Side-chain replacements in a nanobody against a barstar domain protein

The starting design is a 121-residue nanobody (VHH) that sits against a largely helical surface of a bacterial barstar (barnase inhibitor) domain-containing protein. Every structure and binding outcome here is a computed prediction, and none has been measured in an experiment.

Target sequence: MKGKKMIYDVNTLDIVGERKDGGLELYIISSGEMDDSPESQSLLLDKVENYLGYVSSSQFKEDFPNVAKDSIWIILKFEEEPPQLILELCEKIVPWAEDNGVKFITRIGK

Starting nanobody: QVQLVESGGGVVQPGRSLRLSCAASGFTSNAGKMGWYRQAPGKQRELVASIYPGGIGTYYADSVKGRFTISRDNSKNTMYLQMNSLKPEDTAVYYCAKGVYSGGFNRELVWGQGTQVTVSS

Predicted complex (target, then binder):
Amino acid sequence: MKGKKMIYDVNTLDIVGERKDGGLELYIISSGEMDDSPESQSLLLDKVENYLGYVSSSQFKEDFPNVAKDSIWIILKFEEEPPQLILELCEKIVPWAEDNGVKFITRIGK
Amino acid sequence: QVQLVESGGGVVQPGRSLRLSCAASGFTSNAGKMGWYRQAPGKQRELVASIYPGGIGTYYADSVKGRFTISRDNSKNTMYLQMNSLKPEDTAVYYCAKGVYSGGFNRELVWGQGTQVTVSS
Repeated sequence: MKGKKMIYDVNTLDIVGERKDGGLELYIISSGEMDDSPESQSLLLDKVENYLGYVSSSQFKEDFPNVAKDSIWIILKFEEEPPQLILELCEKIVPWAEDNGVKFITRIGK
Repeated sequence: QVQLVESGGGVVQPGRSLRLSCAASGFTSNAGKMGWYRQAPGKQRELVASIYPGGIGTYYADSVKGRFTISRDNSKNTMYLQMNSLKPEDTAVYYCAKGVYSGGFNRELVWGQGTQVTVSS
């Protein structure tokens, strides 16, 4: 199993932020270097899957009853630039998230 | 009420092929990945292959790589497992599974009833 980086803990919501417009940002944090191994790709996809499932769950409605469903963003934040293959995978995640009513955004840098 | 229904199992000779199907209904979310598991007599159920929504990634157990192919048809809400070059050790009940989110952050698996695959010389 990969180390203790937050992105590899697929069952944990890393950071939550409320926007001034009333929307919600759910962060996936990749600290340090991320490789493009099949294991790393699978862990990233599992974590995104869990975020999307949470947003659709009754627990989410209890946690954030006033957040409109079209105002939820998942933000994958890389502290270090990831490999190109990971960036390509992130591009494929965008339409998957949209099918679930969520905007998926990739950010690189501090 | 969510439901998974497997079909396509049977008795075949080694080296032959079978195609398993898993029809899904009643699910309200497209977030969960789907997978095929198998359980041989006296053994624990093991993951054979899985596929994420939209086909963005697949996984295969080492014992089936190069022989089995997982796919899905979004228009029919159906997942398939093409099993080529079957061996006696592939004999098992094959189950499809799909993740659902009913509460909390953890997903739970919904299982089909299983379909028997028997490979015998």

Residues are numbered sequentially along each chain, not by an antibody scheme. In the binder's CDR1, A31 rests on target L52, while K33 reaches target D46 and E49. In CDR2, Y52, P53 and I56 cover a patch formed by target S42, L45, D46, K92 and W96. In CDR3, Y101 and R107 meet target E49 and N50, S102 reaches target S58, and F105 lies between a target loop and helix. Each candidate is made from the baseline, the best design so far, and compared with it.

Would I56V likely compromise the binder's hold on the target? Unlikely; the predicted hold stays about the same. In CDR2, I56 lies against target L45, K92 and W96, and valine, also branched and nonpolar but one carbon smaller, touches the same residues. The extra carbon seems to add little in this setting, and the baseline keeps isoleucine.

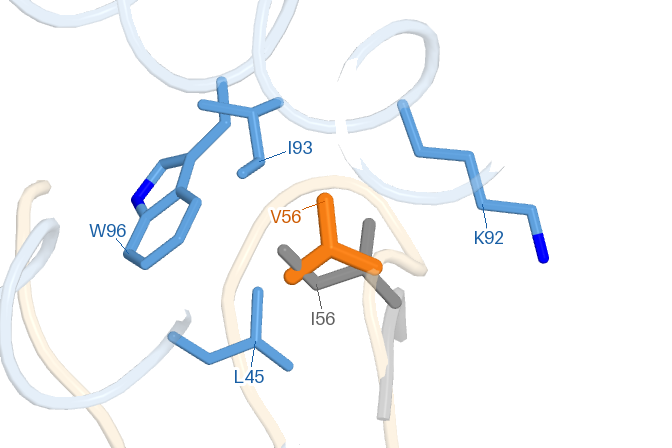
I56V, with the old side chain in gray, the new one in orange, and target L45, K92, I93 and W96 in blue. Throughout, dashed lines are the polar contacts of just the one model drawn; the text counts only contacts that most of the models share.

Is the F105L candidate worse at binding than the baseline? No, it is predicted to be roughly equivalent. The CDR3 phenylalanine nestles among target loop residues N11, T12 and L13 and helix residues N50, Y51 and Y54. Leucine reaches all of them, which suggests that an aliphatic group can stand in for the ring. With nothing gained, F105 stays.

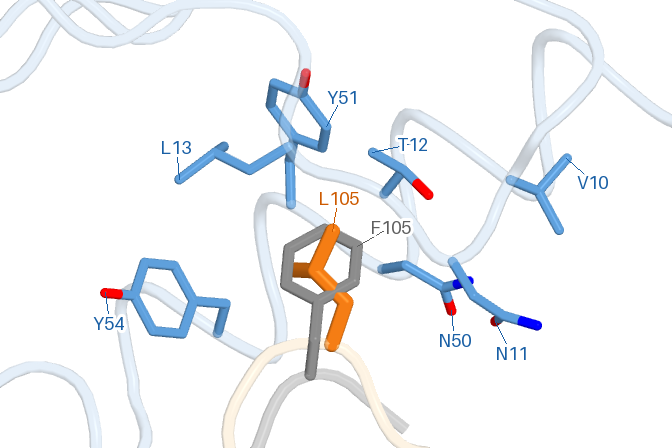
F105L among target V10, N11, T12, L13, N50, Y51 and Y54.

Is K33P an upgrade? No, a predicted downgrade. K33 in CDR1 forms a salt bridge with target D46, lies against target E49 and makes a backbone hydrogen bond to it. Proline has neither a positive charge nor a backbone NH, and it restricts the loop's shape. Any of these could matter, but the candidate cannot be placed reliably on the target, so its contacts are unknown.

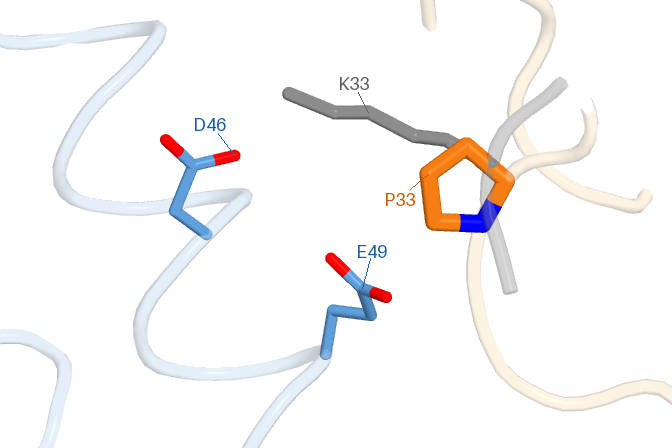
K33P beside target D46 and E49.

If G104S were the only difference from the baseline, would binding remain the same? Yes, it is expected to remain much the same. This CDR3 glycine only grazes target Y54 and Q59, and serine finds no consistent partner for its hydroxyl. There appears to be little contact to lose, and the replacement is not kept.

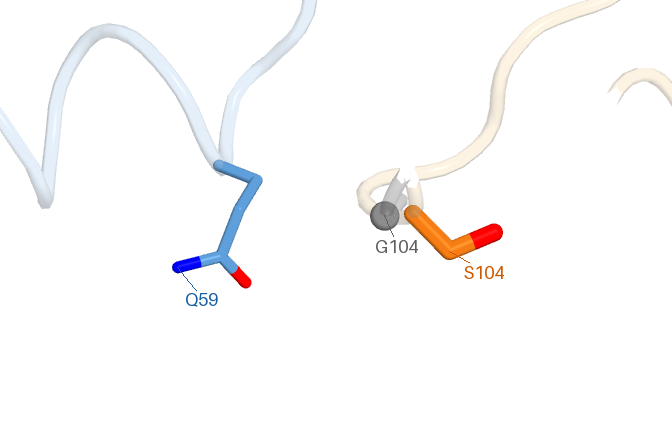
G104S with target Q59.

Is the Y52Q candidate a stronger binder? No, it is predicted to be weaker. Y52 in CDR2 leans on target L45 and D46 and hydrogen bonds to both D46 and the backbone of target S42. Glutamine can also form hydrogen bonds, but it is shorter and more flexible, and probably cannot reproduce a hydroxyl held at the tip of a rigid ring. No dependable bound arrangement emerges to confirm this.

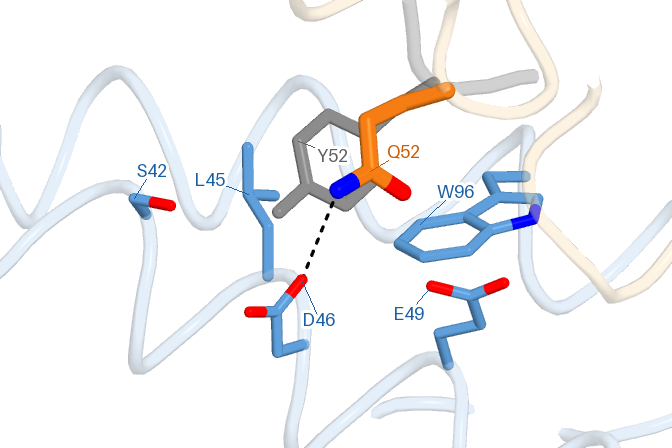
Y52Q with target S42, L45, D46, E49 and W96.

Would F105K likely loosen the binder's hold? Unlikely; the modelled hold is about the same. Lysine gives up the broad packing of the CDR3 phenylalanine between the target's loop and helix, and merely brushes target N11. The contacts do not explain why that loss costs so little. The baseline retains F105.

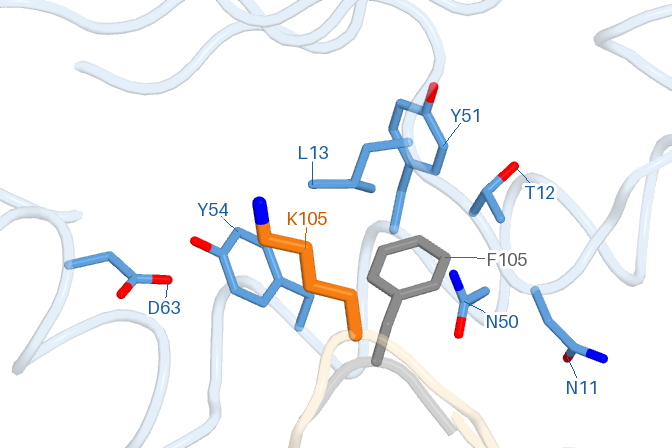
F105K with target N11, T12, L13, N50, Y51, Y54 and D63.

Does the S102N candidate bind worse than the baseline? No, it is computed to be about equivalent. S102 in CDR3 makes a backbone hydrogen bond to target S58, which asparagine hardly reaches, and binder K33 also stops packing against target E49. Neither contact appears decisive, and serine stays.

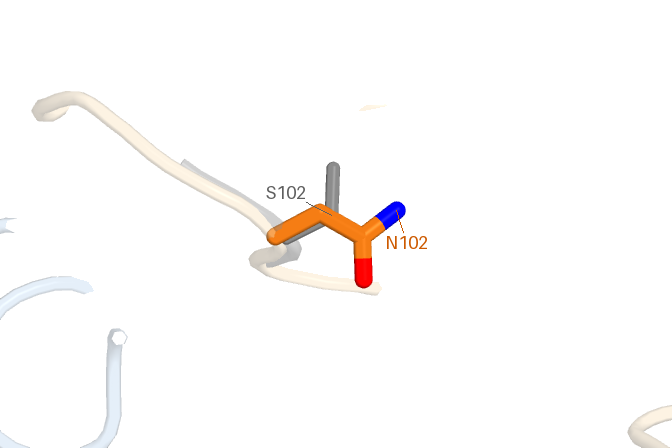
S102N, with no target residue near enough to be drawn.

Is G103A an upgrade? No, the prediction is more of a sidegrade. G103 in CDR3 has only glancing contact with target Q59, and alanine has no lasting contact with the target. The loop seems to accommodate a methyl group without putting it to use, so glycine remains.

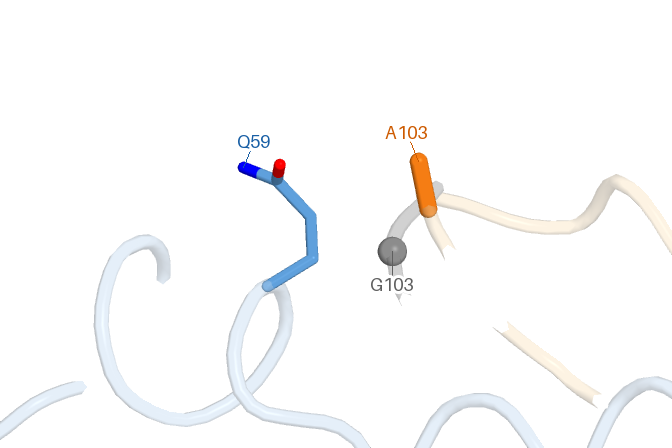
G103A with target Q59.

With K33L as the only difference, would binding remain the same? No, it is predicted to decrease. Leucine offers hydrocarbon bulk and, unlike proline, an ordinary backbone, but it cannot form the CDR1 lysine's salt bridge with target D46. Its placement on the target is uncertain, though the result suggests that proline's rigidity is not the whole explanation for K33P.

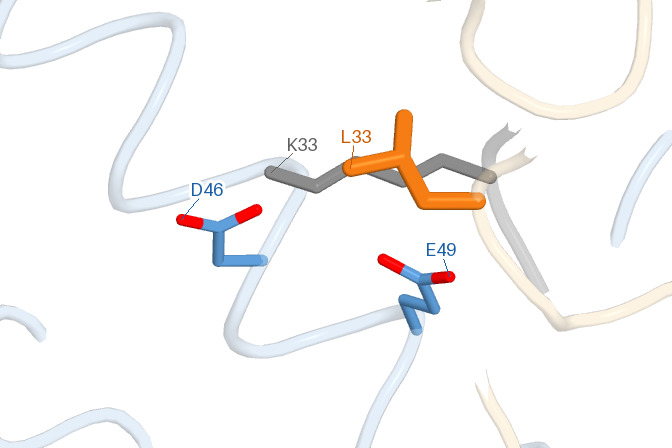
K33L beside target D46 and E49.

Is the K33Y candidate a stronger binder? No, it is modelled as a weaker one, again without a trustworthy bound structure. Tyrosine could in principle donate a hydrogen bond to target D46 or E49, but it is bulky and neutral. Proline, leucine and tyrosine all remove the positive charge, so the simplest inference is that this acidic patch favors a cationic partner.

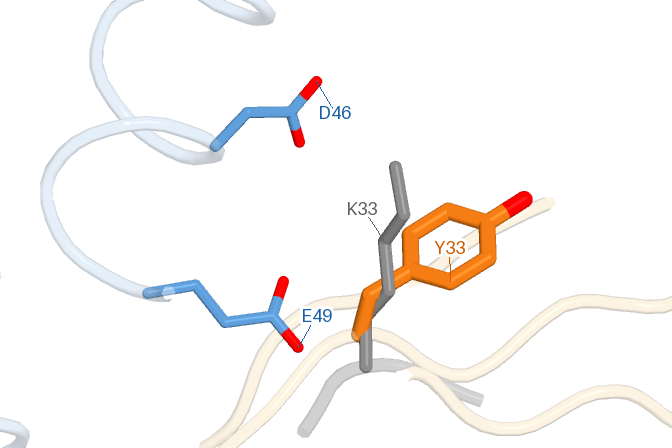
K33Y beside target D46 and E49.

Would G32P likely compromise the hold on the target? Yes, the prediction is a weaker hold. G32 in CDR1 only skims target E49, so little direct contact is at stake, and the proline candidate has no reliable placement to inspect. Proline's constrained backbone may distort the loop immediately beside binder K33.

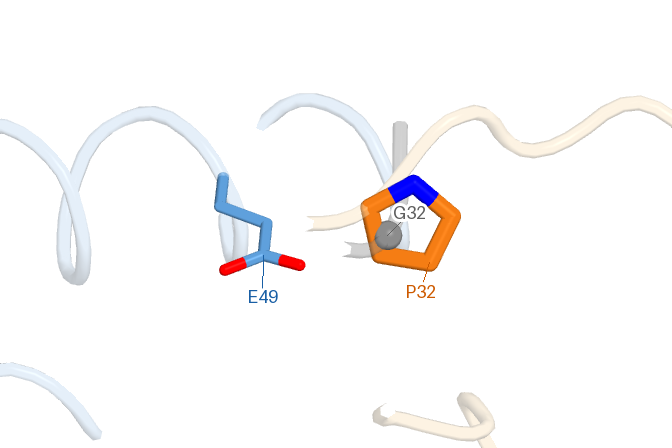
G32P near target E49.

Is the Y52F candidate worse at binding than the baseline? Yes, it is predicted to be worse. Phenylalanine keeps the CDR2 ring but lacks the hydroxyl that can hydrogen bond to target S42 and D46, and how it would sit is unresolved. Together with Y52Q, this suggests that the site favors the ring and hydroxyl in combination. The baseline is still the starting design.

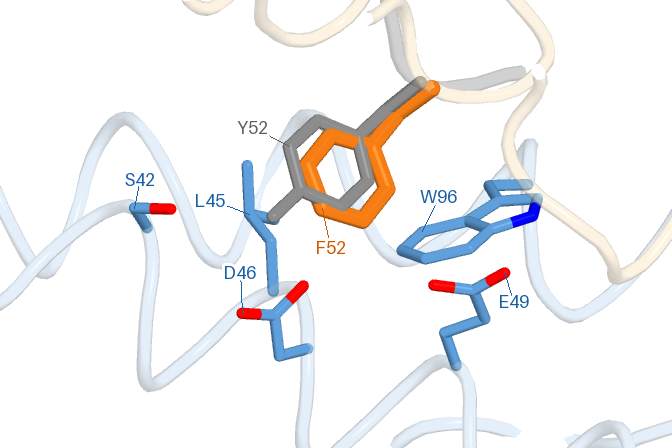
Y52F with target S42, L45, D46, E49 and W96.

Is G32F an upgrade? Yes, a predicted upgrade. Where the CDR1 glycine scarcely reaches target E49, phenylalanine lies across target E49 and G53. A glycine in a helix, such as G53, leaves a shallow opening that a flat ring can cover, which plausibly explains why this replacement helps where proline does not. Elsewhere, binder A31 gains a backbone hydrogen bond to target W96, and binder F105 gains them to target N11 and N50, although binder K33 loses its packing against E49. G32F joins the baseline.

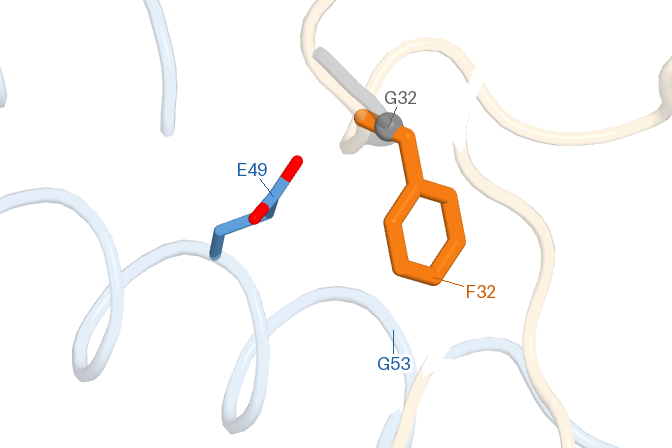
G32F with target E49 and G53.

If I56V were the only difference from this new baseline, would binding remain the same? No, it is predicted to increase. With F32 present in the binder, I56 touches target K92 and W96 but no longer L45, whereas valine contacts L45 as well. The CDR1 change may have shifted how CDR2 sits, so that the smaller side chain now fits better. A replacement that is neutral in one background can thus help in another, and I56V is carried forward.

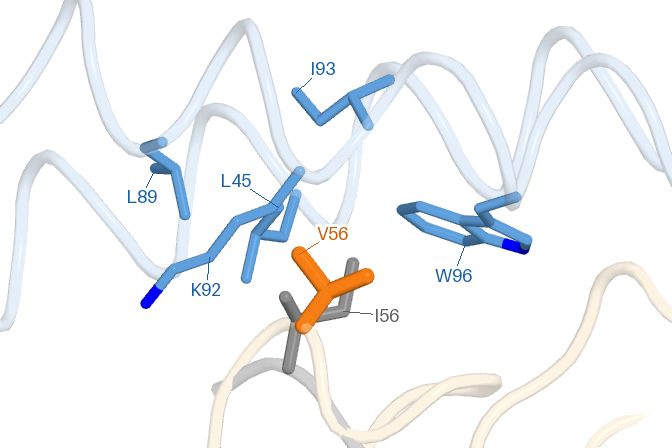
I56V with target L45, L89, K92, I93 and W96.

Is the N30E candidate a stronger binder? No, it is predicted to be far weaker. N30 in CDR1 makes a backbone hydrogen bond to target N100, while glutamate keeps no stable contact. Its neighbors suffer too: binder A31 loses its packing against target L52 and its backbone hydrogen bond to W96, and binder F32 comes off target E49. Binder Y52 gains packing against target D46, evidently too little to compensate. The longer, charged side chain may displace this stretch of CDR1, and it is not kept.

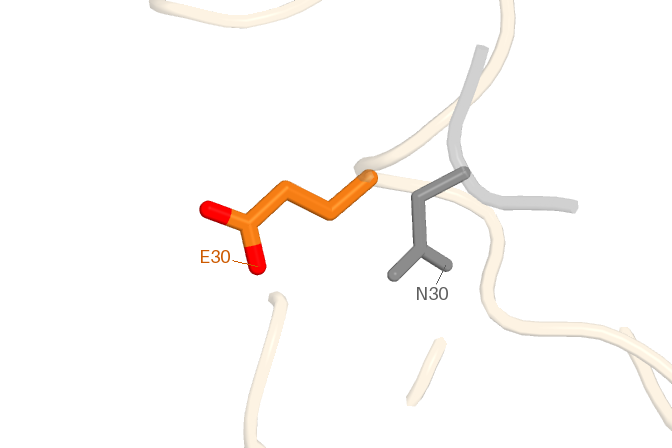
N30E, with the old binder overlaid on the new pose and no target residue near enough to be drawn.

Would G57S+R107I likely compromise the binder's hold? Unlikely; the hold is predicted to tighten. At binder position 57 in CDR2, glycine and serine alike just graze target L45. In CDR3, R107 trades its salt bridge with target E49 for isoleucine packing against E49 and N50. Even polar side chains have carbon stems that a nonpolar group can cover, and an exposed salt bridge often contributes little because water competes for the charges. The visible change is at 107, but neither replacement is tested alone, so neither can take the credit. Both enter the baseline.

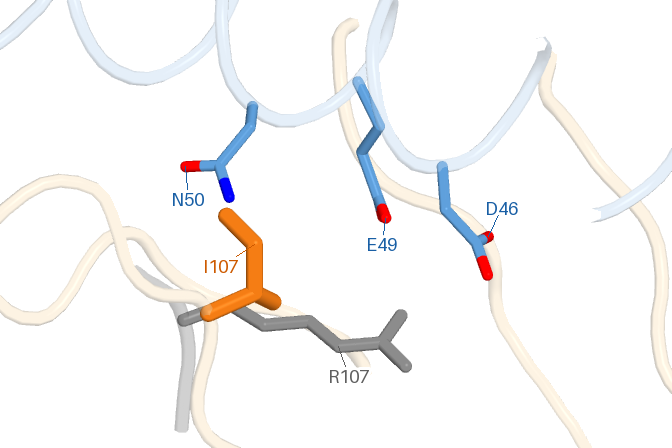
R107I with target D46, E49 and N50.

Is the N30S+G54S candidate worse at binding than the baseline? Yes, it is computed to be worse. In CDR2, where binder G54 has no regular contact, serine rests on target W96 and hydrogen bonds to target D99. In CDR1, however, the backbone hydrogen bonds from N30 to target W96 and N100 give way to a faint touch on N100. Binder A31 also loses its packing against target L52 and its backbone hydrogen bond to N100. The CDR1 losses may outweigh the CDR2 gains, echoing N30E, though the paired replacements cannot be separated. Neither is kept.

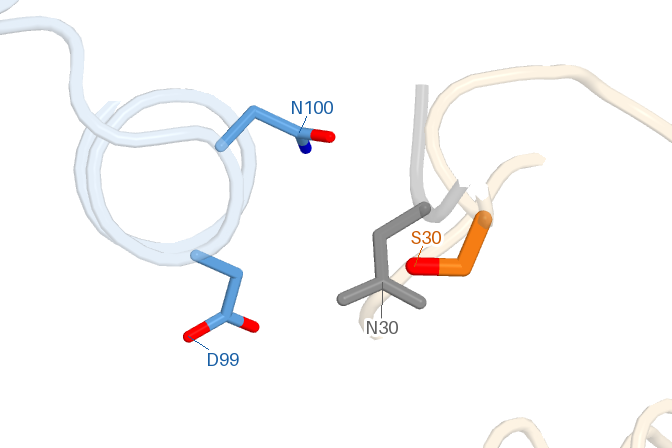
N30S with target D99 and N100.

The best design overall is G32F+I56V+G57S+R107I. It is predicted to bind far better than the starting design, and its interface is modelled with confidence.

Final nanobody: QVQLVESGGGVVQPGRSLRLSCAASGFTSNAFKMGWYRQAPGKQRELVASIYPGGVSTYYADSVKGRFTISRDNSKNTMYLQMNSLKPEDTAVYYCAKGVYSGGFNIELVWGQGTQVTVSS

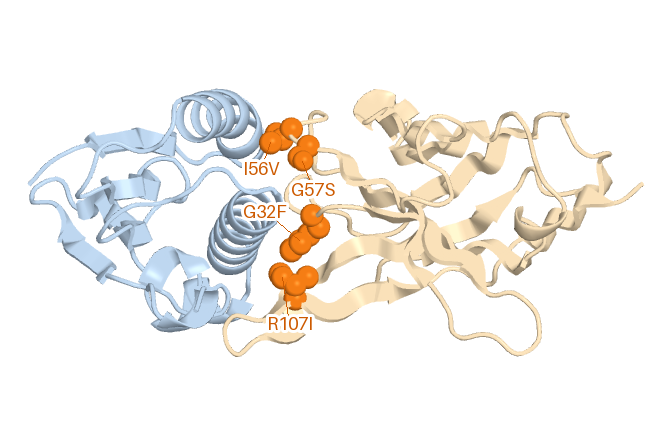
The final complex, with the target in pale blue, the binder in pale orange and the side chains that differ from the start as orange spheres.

Against this target, the predictions favor a positively charged lysine at binder position 33 and a tyrosine, hydroxyl included, at 52, both engaging target D46. They favor an aromatic ring at binder position 32 over target E49 and G53, and asparagine at 30, where binder N30 and A31 make backbone hydrogen bonds to target W96 and N100. Compact nonpolar side chains, binder P53 and V56, suit the target surface around W96, with valine's advantage appearing once F32 is present. Serine at binder position 57 and isoleucine at 107 are favored as a pair.

In the final CDR3, Y101 and G104 hydrogen bond to target Q59, N106 does so to target N11, and F105 packs broadly, although binder positions 102 to 105 tolerate the replacements tried in the starting design. The predictions argue against neutral replacements for binder K33, loss of either the ring or the hydroxyl of Y52, proline at 32 and, above all, glutamate at 30.